# Changing a minibinder against a DUF1659 protein, one residue at a time

The target was a DUF1659 domain-containing protein from Romboutsia, possibly a single domain of it.

Target sequence: MSVVVTKNPSGLKMRFECGEDELTGKLKMRNKTYPNIKADATDEEVHAVGLALASLQSNNLVEIAKIDNSTLSL

Starting binder sequence: QSLRELIKKAFTLAKMIFLFGNAELIANEDDDDDDEKKKKKKKKKLSEEEKKLRTRFIKSGRRLASKEATGEIGESTYNEMLEFLSIAKKLFNQ

Structure prediction before any mutation:
């Protein structure tokens, strides 16, 4: 194999529903992305942290995403 | 909130400190209604008060995680969990 894979730190993305825009009637969405998660953190660990963080605030949580990052080189 | 759920939440959040290397746990934020505007690339600047809260959060969480590992859960640990969660709410409820 000639490709070298470097696993970089991951991110935890959380998407919240923050009520409606009174002028348009559209739902307001807010994204929070926490960077610098150790690359060896498991999906289960990251998801649990996301749920715990969501429980600290009142906006409706719509999505938890783990964003993995890799650099590919020769 | 039941006591079990409180304990689970506190230790899960304490584990966050170990999952996020030496980062200050600062989220990058954007809104969907920014699609007509250029995405802001500026990092949030931390107030002096916010920096102090982050330091307290890290120290408190490390102490709780150490107590979880040794199984030393007593009355003073419960009070420490409540304080830790209070700090977490101030820090992450924005």
């Amino acid at each position: 194999m000639s490709v070298v894979v470097t696993k970089n730190p991951s991110g935890l993305k959380m998407r919240f529903e923050c009520g409606e825009d009174e002028l348009t009637g559209k739902l307001k969405m807010r994204n929070k992305t926490y960077p610098n998660i150790k690359a060896d953190a498991t999906d289960e660990e990251v998801h649990a942290v996301g749920l715990a963080l969501a429980s600290l605030q009142s906006n409706n949580l719509v999505e938890i995403a783990k964003i993995d990052n890799s650099t590919l080189s020769l | 909130q039941s006591l079990r759920e409180l304990i689970k939440k506190a230790f899960t959040l304490a584990k966050m400190i170990f999952l996020f290397g030496n980062a200050e746990l600062i989220a990058n934020e954007d809104d969907d209604d920014d699609d007509e505007k250029k995405k802001k690339k500026k990092k949030k600047k931390l107030s002096e008060e916010e920096k102090k809260l982050r330091t307290r959060f890290i120290k408190s969480g490390r102490r709780l995680a150490s107590k979880e590992a040794t199984g030393e859960i007593g009355e003073s640990t419960y009070n420490e969990m409540l304080e830790f969660l209070s700090i977490a709410k101030k820090l992450f409820n924005q």

Every structure and binding outcome described here was predicted by computation, and none was measured.

Variant 1. The change Glu24→Gly fell in a binder loop, where the glutamate had no lasting contact with the target. In the prediction, the mutant looked like an improvement on the starting design. Gly24 brushed target Tyr34, Pro35 and Asn36, while binder Phe20 traded its contact with Pro35 for packing against target Leu12 and Val49. Removing the side chain may have let the loop settle closer and seat Phe20 better. This variant became the baseline.

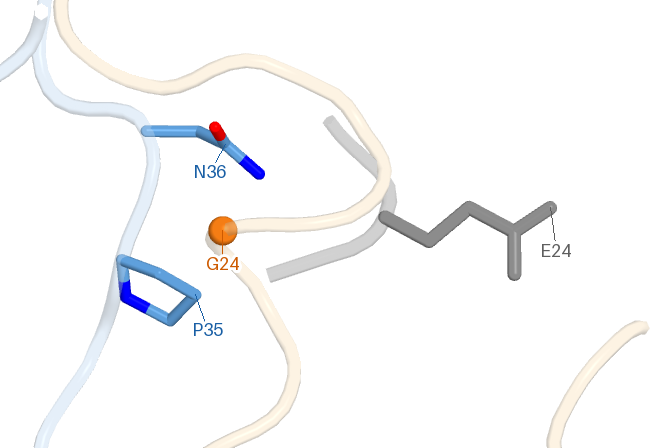
Glu24→Gly near target Pro35 and Asn36, with the old binder laid onto the new pose, the old residue in gray, the new one in orange and target residues in blue. Only one of the repeated predictions is pictured each time, with dashes for its possible hydrogen bonds; the text follows the consensus of the predictions, so the two can differ.

Variant 2. Asp30→Ser altered the binder's strand, where the aspartate hydrogen-bonded to target Asn31 through both backbone and side chain. Binding held about steady, per the model. Serine kept only the backbone bond, suggesting that strand pairing mattered more here than the side chain did. The baseline retained Asp30.

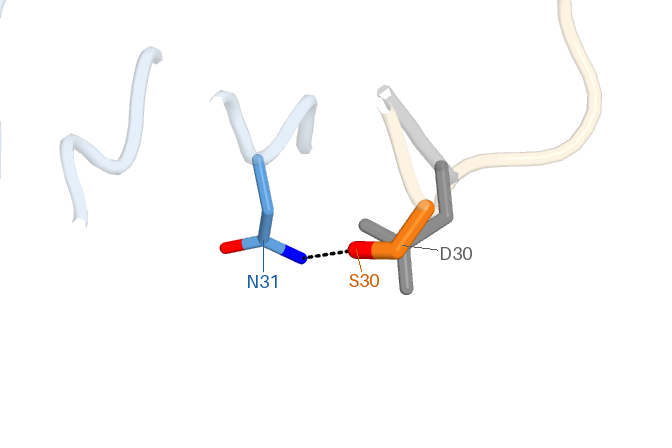
Asp30→Ser beside target Asn31.

Variant 3. Glu29→Val replaced a strand residue that lay against target Lys32. According to the prediction, it made the binder much worse at holding the target. Valine touched target Tyr34 instead, binder Ala27 lost target Lys32, and binder Phe20 left target Leu12 and Val49. Although valine generally suits strands, a long acidic side chain was probably the better neighbor for the lysine. The change was dropped.

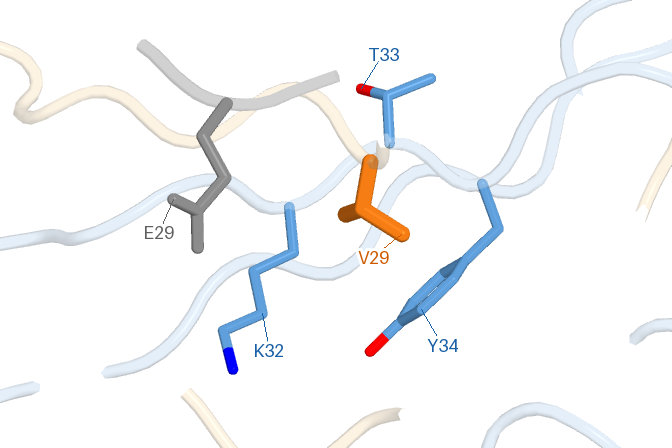
Glu29→Val with target Lys32, Thr33 and Tyr34, the old binder overlaid on the new pose.

Variant 4. Ala88→Val enlarged a residue in the binder's third helix that only grazed target Leu56. The computed binding call was a large loss. Valine packed against Leu56, but binder Leu13 lost its own contact there, and binder Phe20 came away from target Leu12 and Val49. The branched side chain may have crowded the surrounding packing, so that the new contact cost more than it supplied. Ala88 stayed.

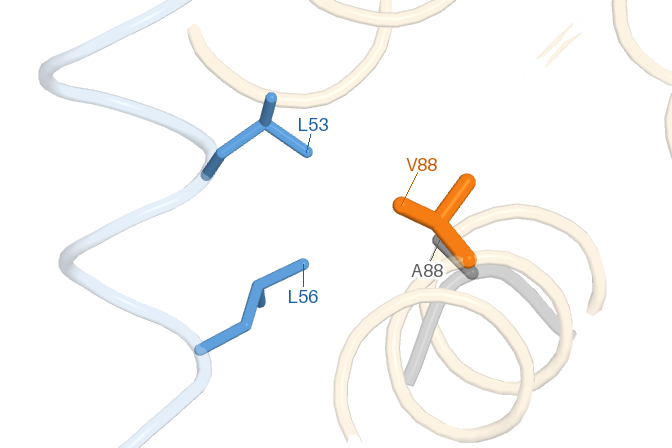
Ala88→Val near target Leu53 and Leu56.

Variant 5. Met16→Trp changed a residue in the binder's first helix that rested on target Tyr34, Val49 and Leu53. As modelled, the mutant looked like a big step backward. Tryptophan reached the same residues, yet binder Phe20 lost target Leu12 and Val49, and binder Phe92 picked up new neighbors. A flexible methionine probably fitted this hydrophobic patch in a way that a bulky, rigid ring could not. Met16 was kept.

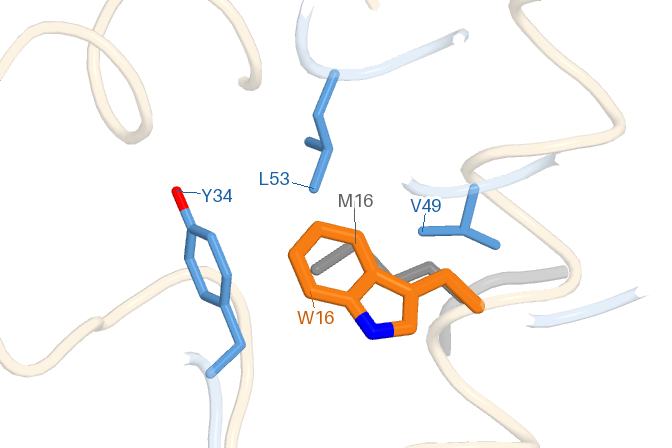
Met16→Trp among target Tyr34, Val49 and Leu53.

Variant 6. Asn28→Tyr was tried in the binder's strand, where the asparagine paired its backbone with target Thr33. Binding rose, per the model. Tyrosine preserved that hydrogen bond and also packed against Thr33, although binder Asp32 lost its backbone bond to target Met29. The ring likely helped by covering target surface that the shorter asparagine had left open. Tyr28 joined Gly24 in the baseline.

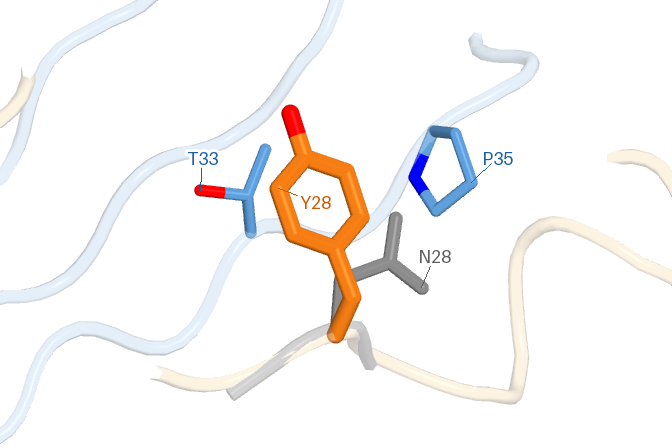
Asn28→Tyr beside target Thr33 and Pro35.

Variant 7. Asp32→Glu lengthened a binder loop residue that made only glancing contact with target Met29 and Asn31. According to the prediction, the binder was about as good at holding the target as before. Glutamate formed a salt bridge with target Arg15, a backbone bond with Met29 and a hydrogen bond with Asn31. These additions did not explain the flat result, though exposed polar contacts often barely repay the cost of displacing water. Asp32 remained.

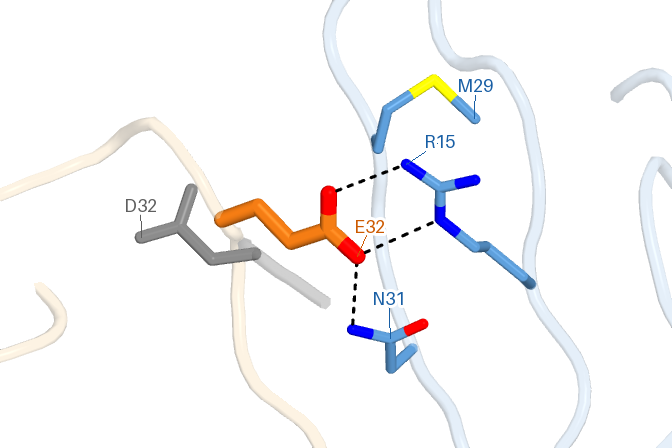
Asp32→Glu with target Arg15, Met29 and Asn31.

Variant 8. Phe92→Asp replaced a third-helix residue that packed against target Tyr34 and Leu53 and bonded through its backbone to target Lys32. The predicted effect on binding was a large loss. Aspartate kept the backbone bond and added a salt bridge to Lys32 and a hydrogen bond to Tyr34, but the packing disappeared. Polar contacts apparently could not stand in for a ring covering hydrophobic surface. The baseline kept Phe92.

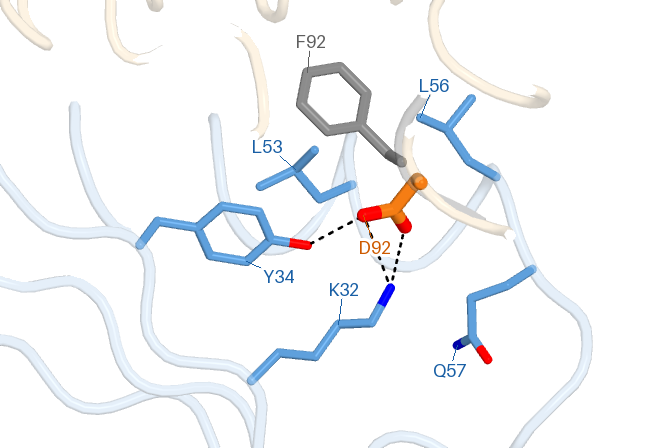
Phe92→Asp with target Lys32, Tyr34, Leu53, Leu56 and Gln57.

Variant 9. Phe18→Ile altered a first-helix residue that just skimmed target Lys38. In the model, the mutant looked like an improvement. Isoleucine touched Lys38 just as lightly, but binder Lys15 gained packing and a salt bridge with target Glu45, and binder Met16 gained contact with target Tyr34. The benefit was probably indirect, perhaps a small shift in how the helix sat. Ile18 was carried forward with Gly24 and Tyr28.

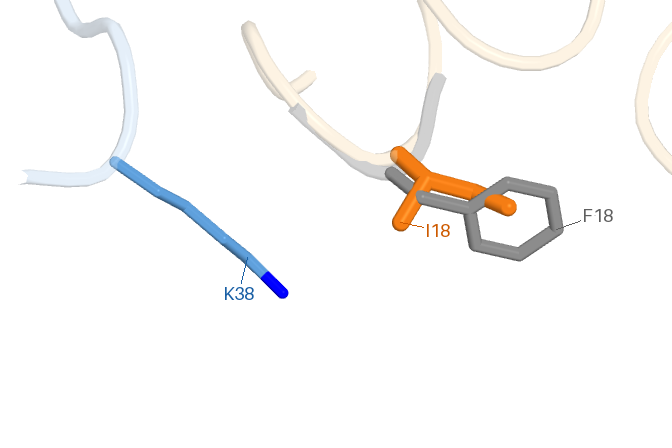
Phe18→Ile near target Lys38.

Variant 10. Glu29→Val was tried on the updated baseline, where the glutamate lay against target Lys32 and also formed a salt bridge with target Arg30. Modelled binding dropped sharply. Valine made a backbone bond with target Thr33 but lost the glutamate's contacts, and binder Lys15 parted from target Glu45. The same result in two backgrounds suggested that this basic patch favored an acidic partner. Glu29 stayed.

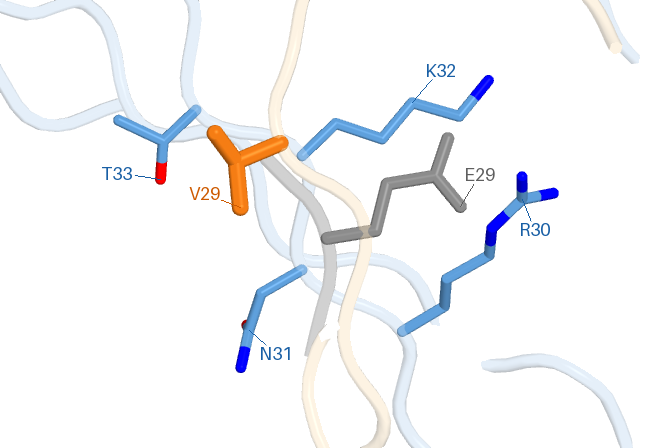
Glu29→Val along target Arg30, Asn31, Lys32 and Thr33.

Variant 11. Phe20→Leu changed a first-helix residue that nestled among target Leu12, Tyr34, Ile37 and Val49, with a backbone hydrogen bond to target Asn36. According to the prediction, the binder became far worse at holding the target. Of those contacts, leucine retained only Ile37. Hydrophobicity alone seemed insufficient, and the pocket probably needed the reach and flat face of the phenyl ring. The change was discarded.

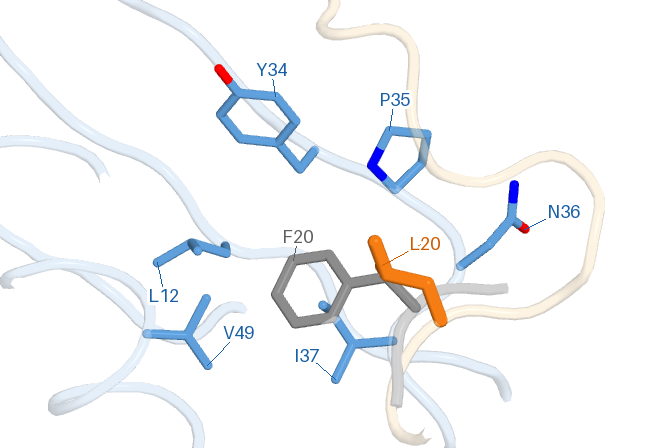
Phe20→Leu among target Leu12, Tyr34, Pro35, Asn36, Ile37 and Val49.

Variant 12. Gly24→Val added a side chain where the binder loop brushed target Tyr34, Pro35 and Asn36. The computed binding call was a heavy loss. Valine found no stable contact, binder Phe20 lost its backbone bond to Asn36, and binder Met16 left Tyr34. Since glycine outperformed both glutamate and valine, the loop likely needed either very little bulk or a backbone shape that glycine adopts easily. Gly24 was retained.

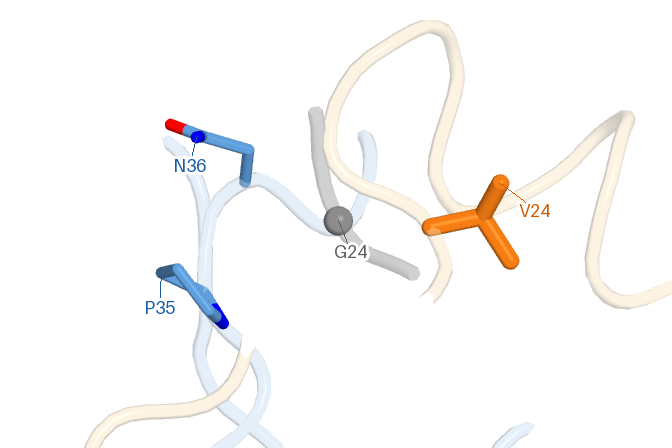
Gly24→Val near target Pro35 and Asn36.

Variant 13. Leu19→Phe enlarged a first-helix residue that paired its backbone with target Lys38 and leaned on target Glu45. In the prediction, the mutant looked like a major step backward. Phenylalanine kept those contacts and reached target Ala41, but binder Lys15 lost Glu45 and binder Phe20 lost its bond to target Asn36. The larger ring may have disturbed its neighbors while making room for itself. Leu19 stayed.

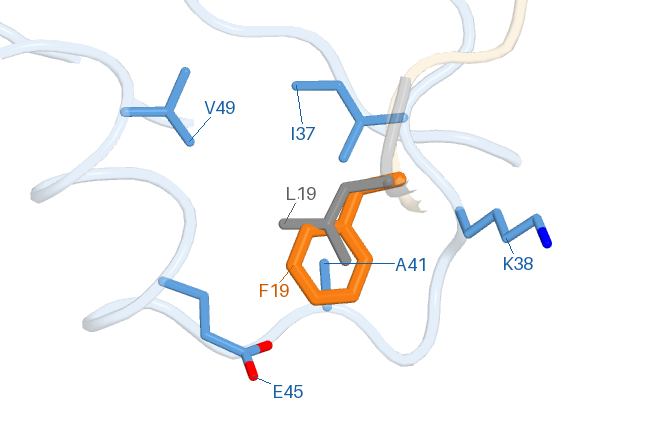
Leu19→Phe with target Ile37, Lys38, Ala41, Glu45 and Val49.

Variant 14. Gln94→Ala shortened the binder's C-terminal residue, whose backbone hydrogen-bonded to target Arg30 and Lys32. Binding held roughly steady, per the model. Alanine had no persistent contact, but binder Phe92 gained a backbone bond to Lys32 and binder Asn93 bonded to the backbone of target Leu56. The chain end seemed able to exchange one set of polar contacts for another. The baseline kept Gln94.

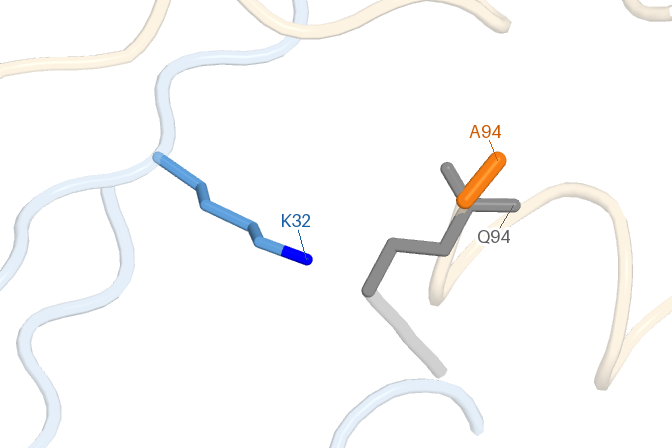
Gln94→Ala near target Lys32.

Variant 15. Phe20→Tyr added a hydroxyl to the binder ring that sat among target Leu12, Tyr34, Ile37 and Val49. The binder was predicted to be much worse at holding the target. Tyrosine hydrogen-bonded to the backbone of Tyr34 and lay along the target stretch from Tyr34 to Ile37, no longer reaching Leu12 or Val49. The hydroxyl probably fitted poorly in the nonpolar pocket, and tyrosine, like leucine, left it incompletely filled. Phe20 remained.

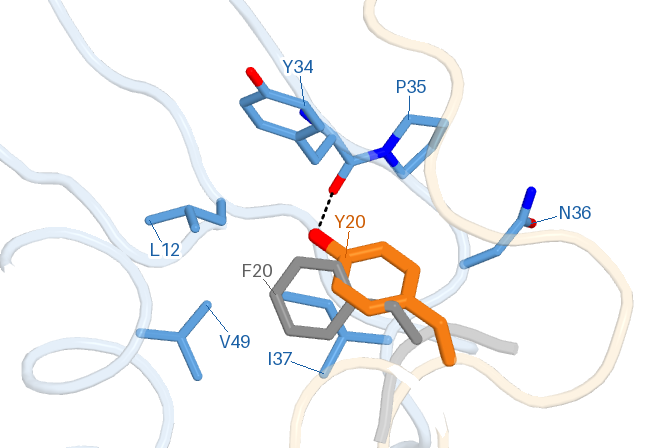
Phe20→Tyr among target Leu12, Tyr34, Pro35, Asn36, Ile37 and Val49.

Variant 16. Lys15→Leu replaced a first-helix residue that packed against target Glu45 and formed a salt bridge with it. The computed binding call was a loss. Leucine preserved the packing but could not pair with the charge, and binder Phe20 lost its backbone bond to target Asn36. The positive charge therefore seemed to contribute something beyond simple contact. Lys15 was kept.

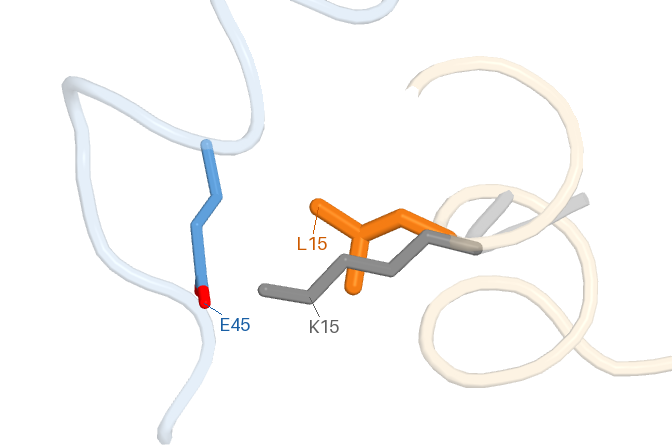
Lys15→Leu beside target Glu45.

Variant 17. Leu25→Lys changed a binder loop residue that lightly touched target Tyr34. As modelled, the mutant looked like a large step backward. Lysine lay against target Pro35 and Asn36, and binder Gly21 gained a backbone bond to Asn36, but binder Phe20 lost target Leu12 and binder Lys15 lost target Glu45. Leucine may have supported the loop's shape despite making little target contact. The change was not kept.

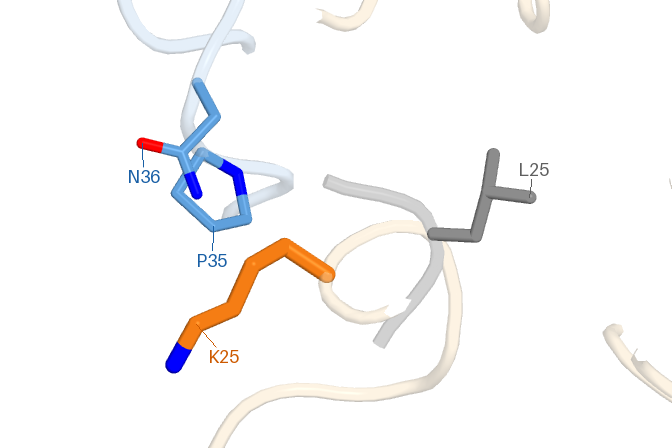
Leu25→Lys near target Pro35 and Asn36, the old binder overlaid on the new pose.

Variant 18. Asp30→Gln was tried at the strand position that packed against target Asn31 and bonded to it through backbone and side chain. Predicted binding stayed about level. Glutamine kept only the backbone bond, and the salt bridges from binder Glu29 to target Arg30 and from binder Asp32 to target Arg15 disappeared. As with serine, backbone pairing appeared to be enough. The baseline was unchanged.

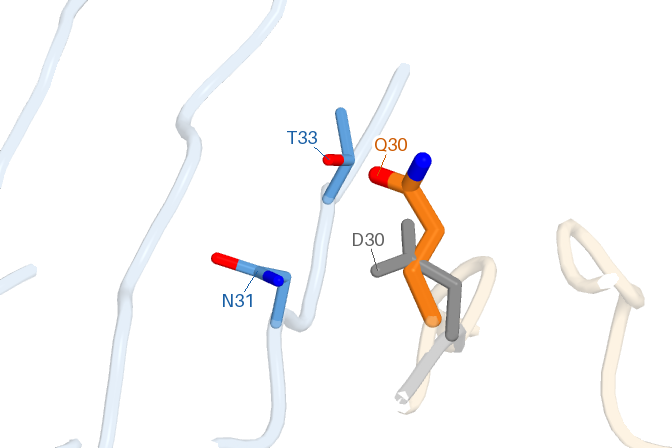
Asp30→Gln with target Asn31 and Thr33.

The best design overall was variant 9, which combined Glu24→Gly, Asn28→Tyr and Phe18→Ile. It was predicted to bind far better than the starting design, and its interface was modelled with confidence.

Final binder sequence: QSLRELIKKAFTLAKMIILFGNAGLIAYEDDDDDDEKKKKKKKKKLSEEEKKLRTRFIKSGRRLASKEATGEIGESTYNEMLEFLSIAKKLFNQ

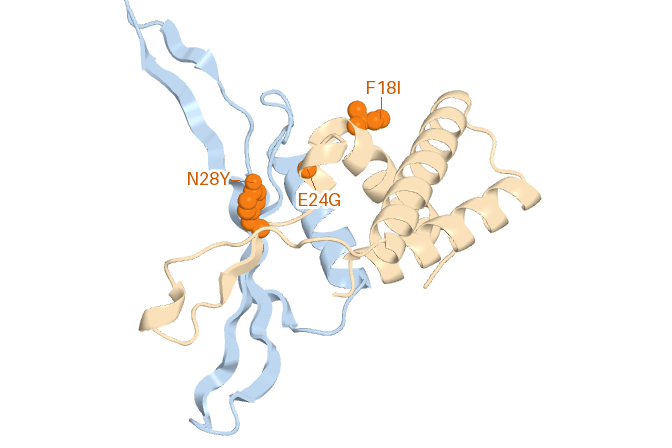
The whole final complex, with the target in pale blue, the binder in pale orange and the side chains that differ from the start as orange spheres.

The predictions favored a binder that covered the target's hydrophobic face with closely fitted side chains. Binder Thr12, Leu13, Met16 and Phe92 lay over the target helix from Ala48 to Leu56, with Met16 and Phe92 also meeting target Tyr34. Position 20 favored phenylalanine, which reached target Leu12 and Val49 where leucine and tyrosine did not. Around this core, the predictions preferred binder Ile18, Leu19, Leu25, a small Ala88 and glycine at position 24, even though several of these hardly met the target.

Along the target's strand, the predictions favored backbone pairing from binder positions 28 and 30 to target Thr33 and Asn31, with a tyrosine ring at 28. They also favored complementary charge, with binder Glu29 beside target Arg30 and Lys32, and binder Lys15 beside target Glu45. Binder positions 30, 32 and 94 tolerated the changes tried. The moves to avoid, by these predictions, were adding bulk at 16, 19, 24 or 88, shrinking the side chain at 20, putting polar groups at 20, 25 or 92, and replacing the charged residues at 15 or 29 with nonpolar ones.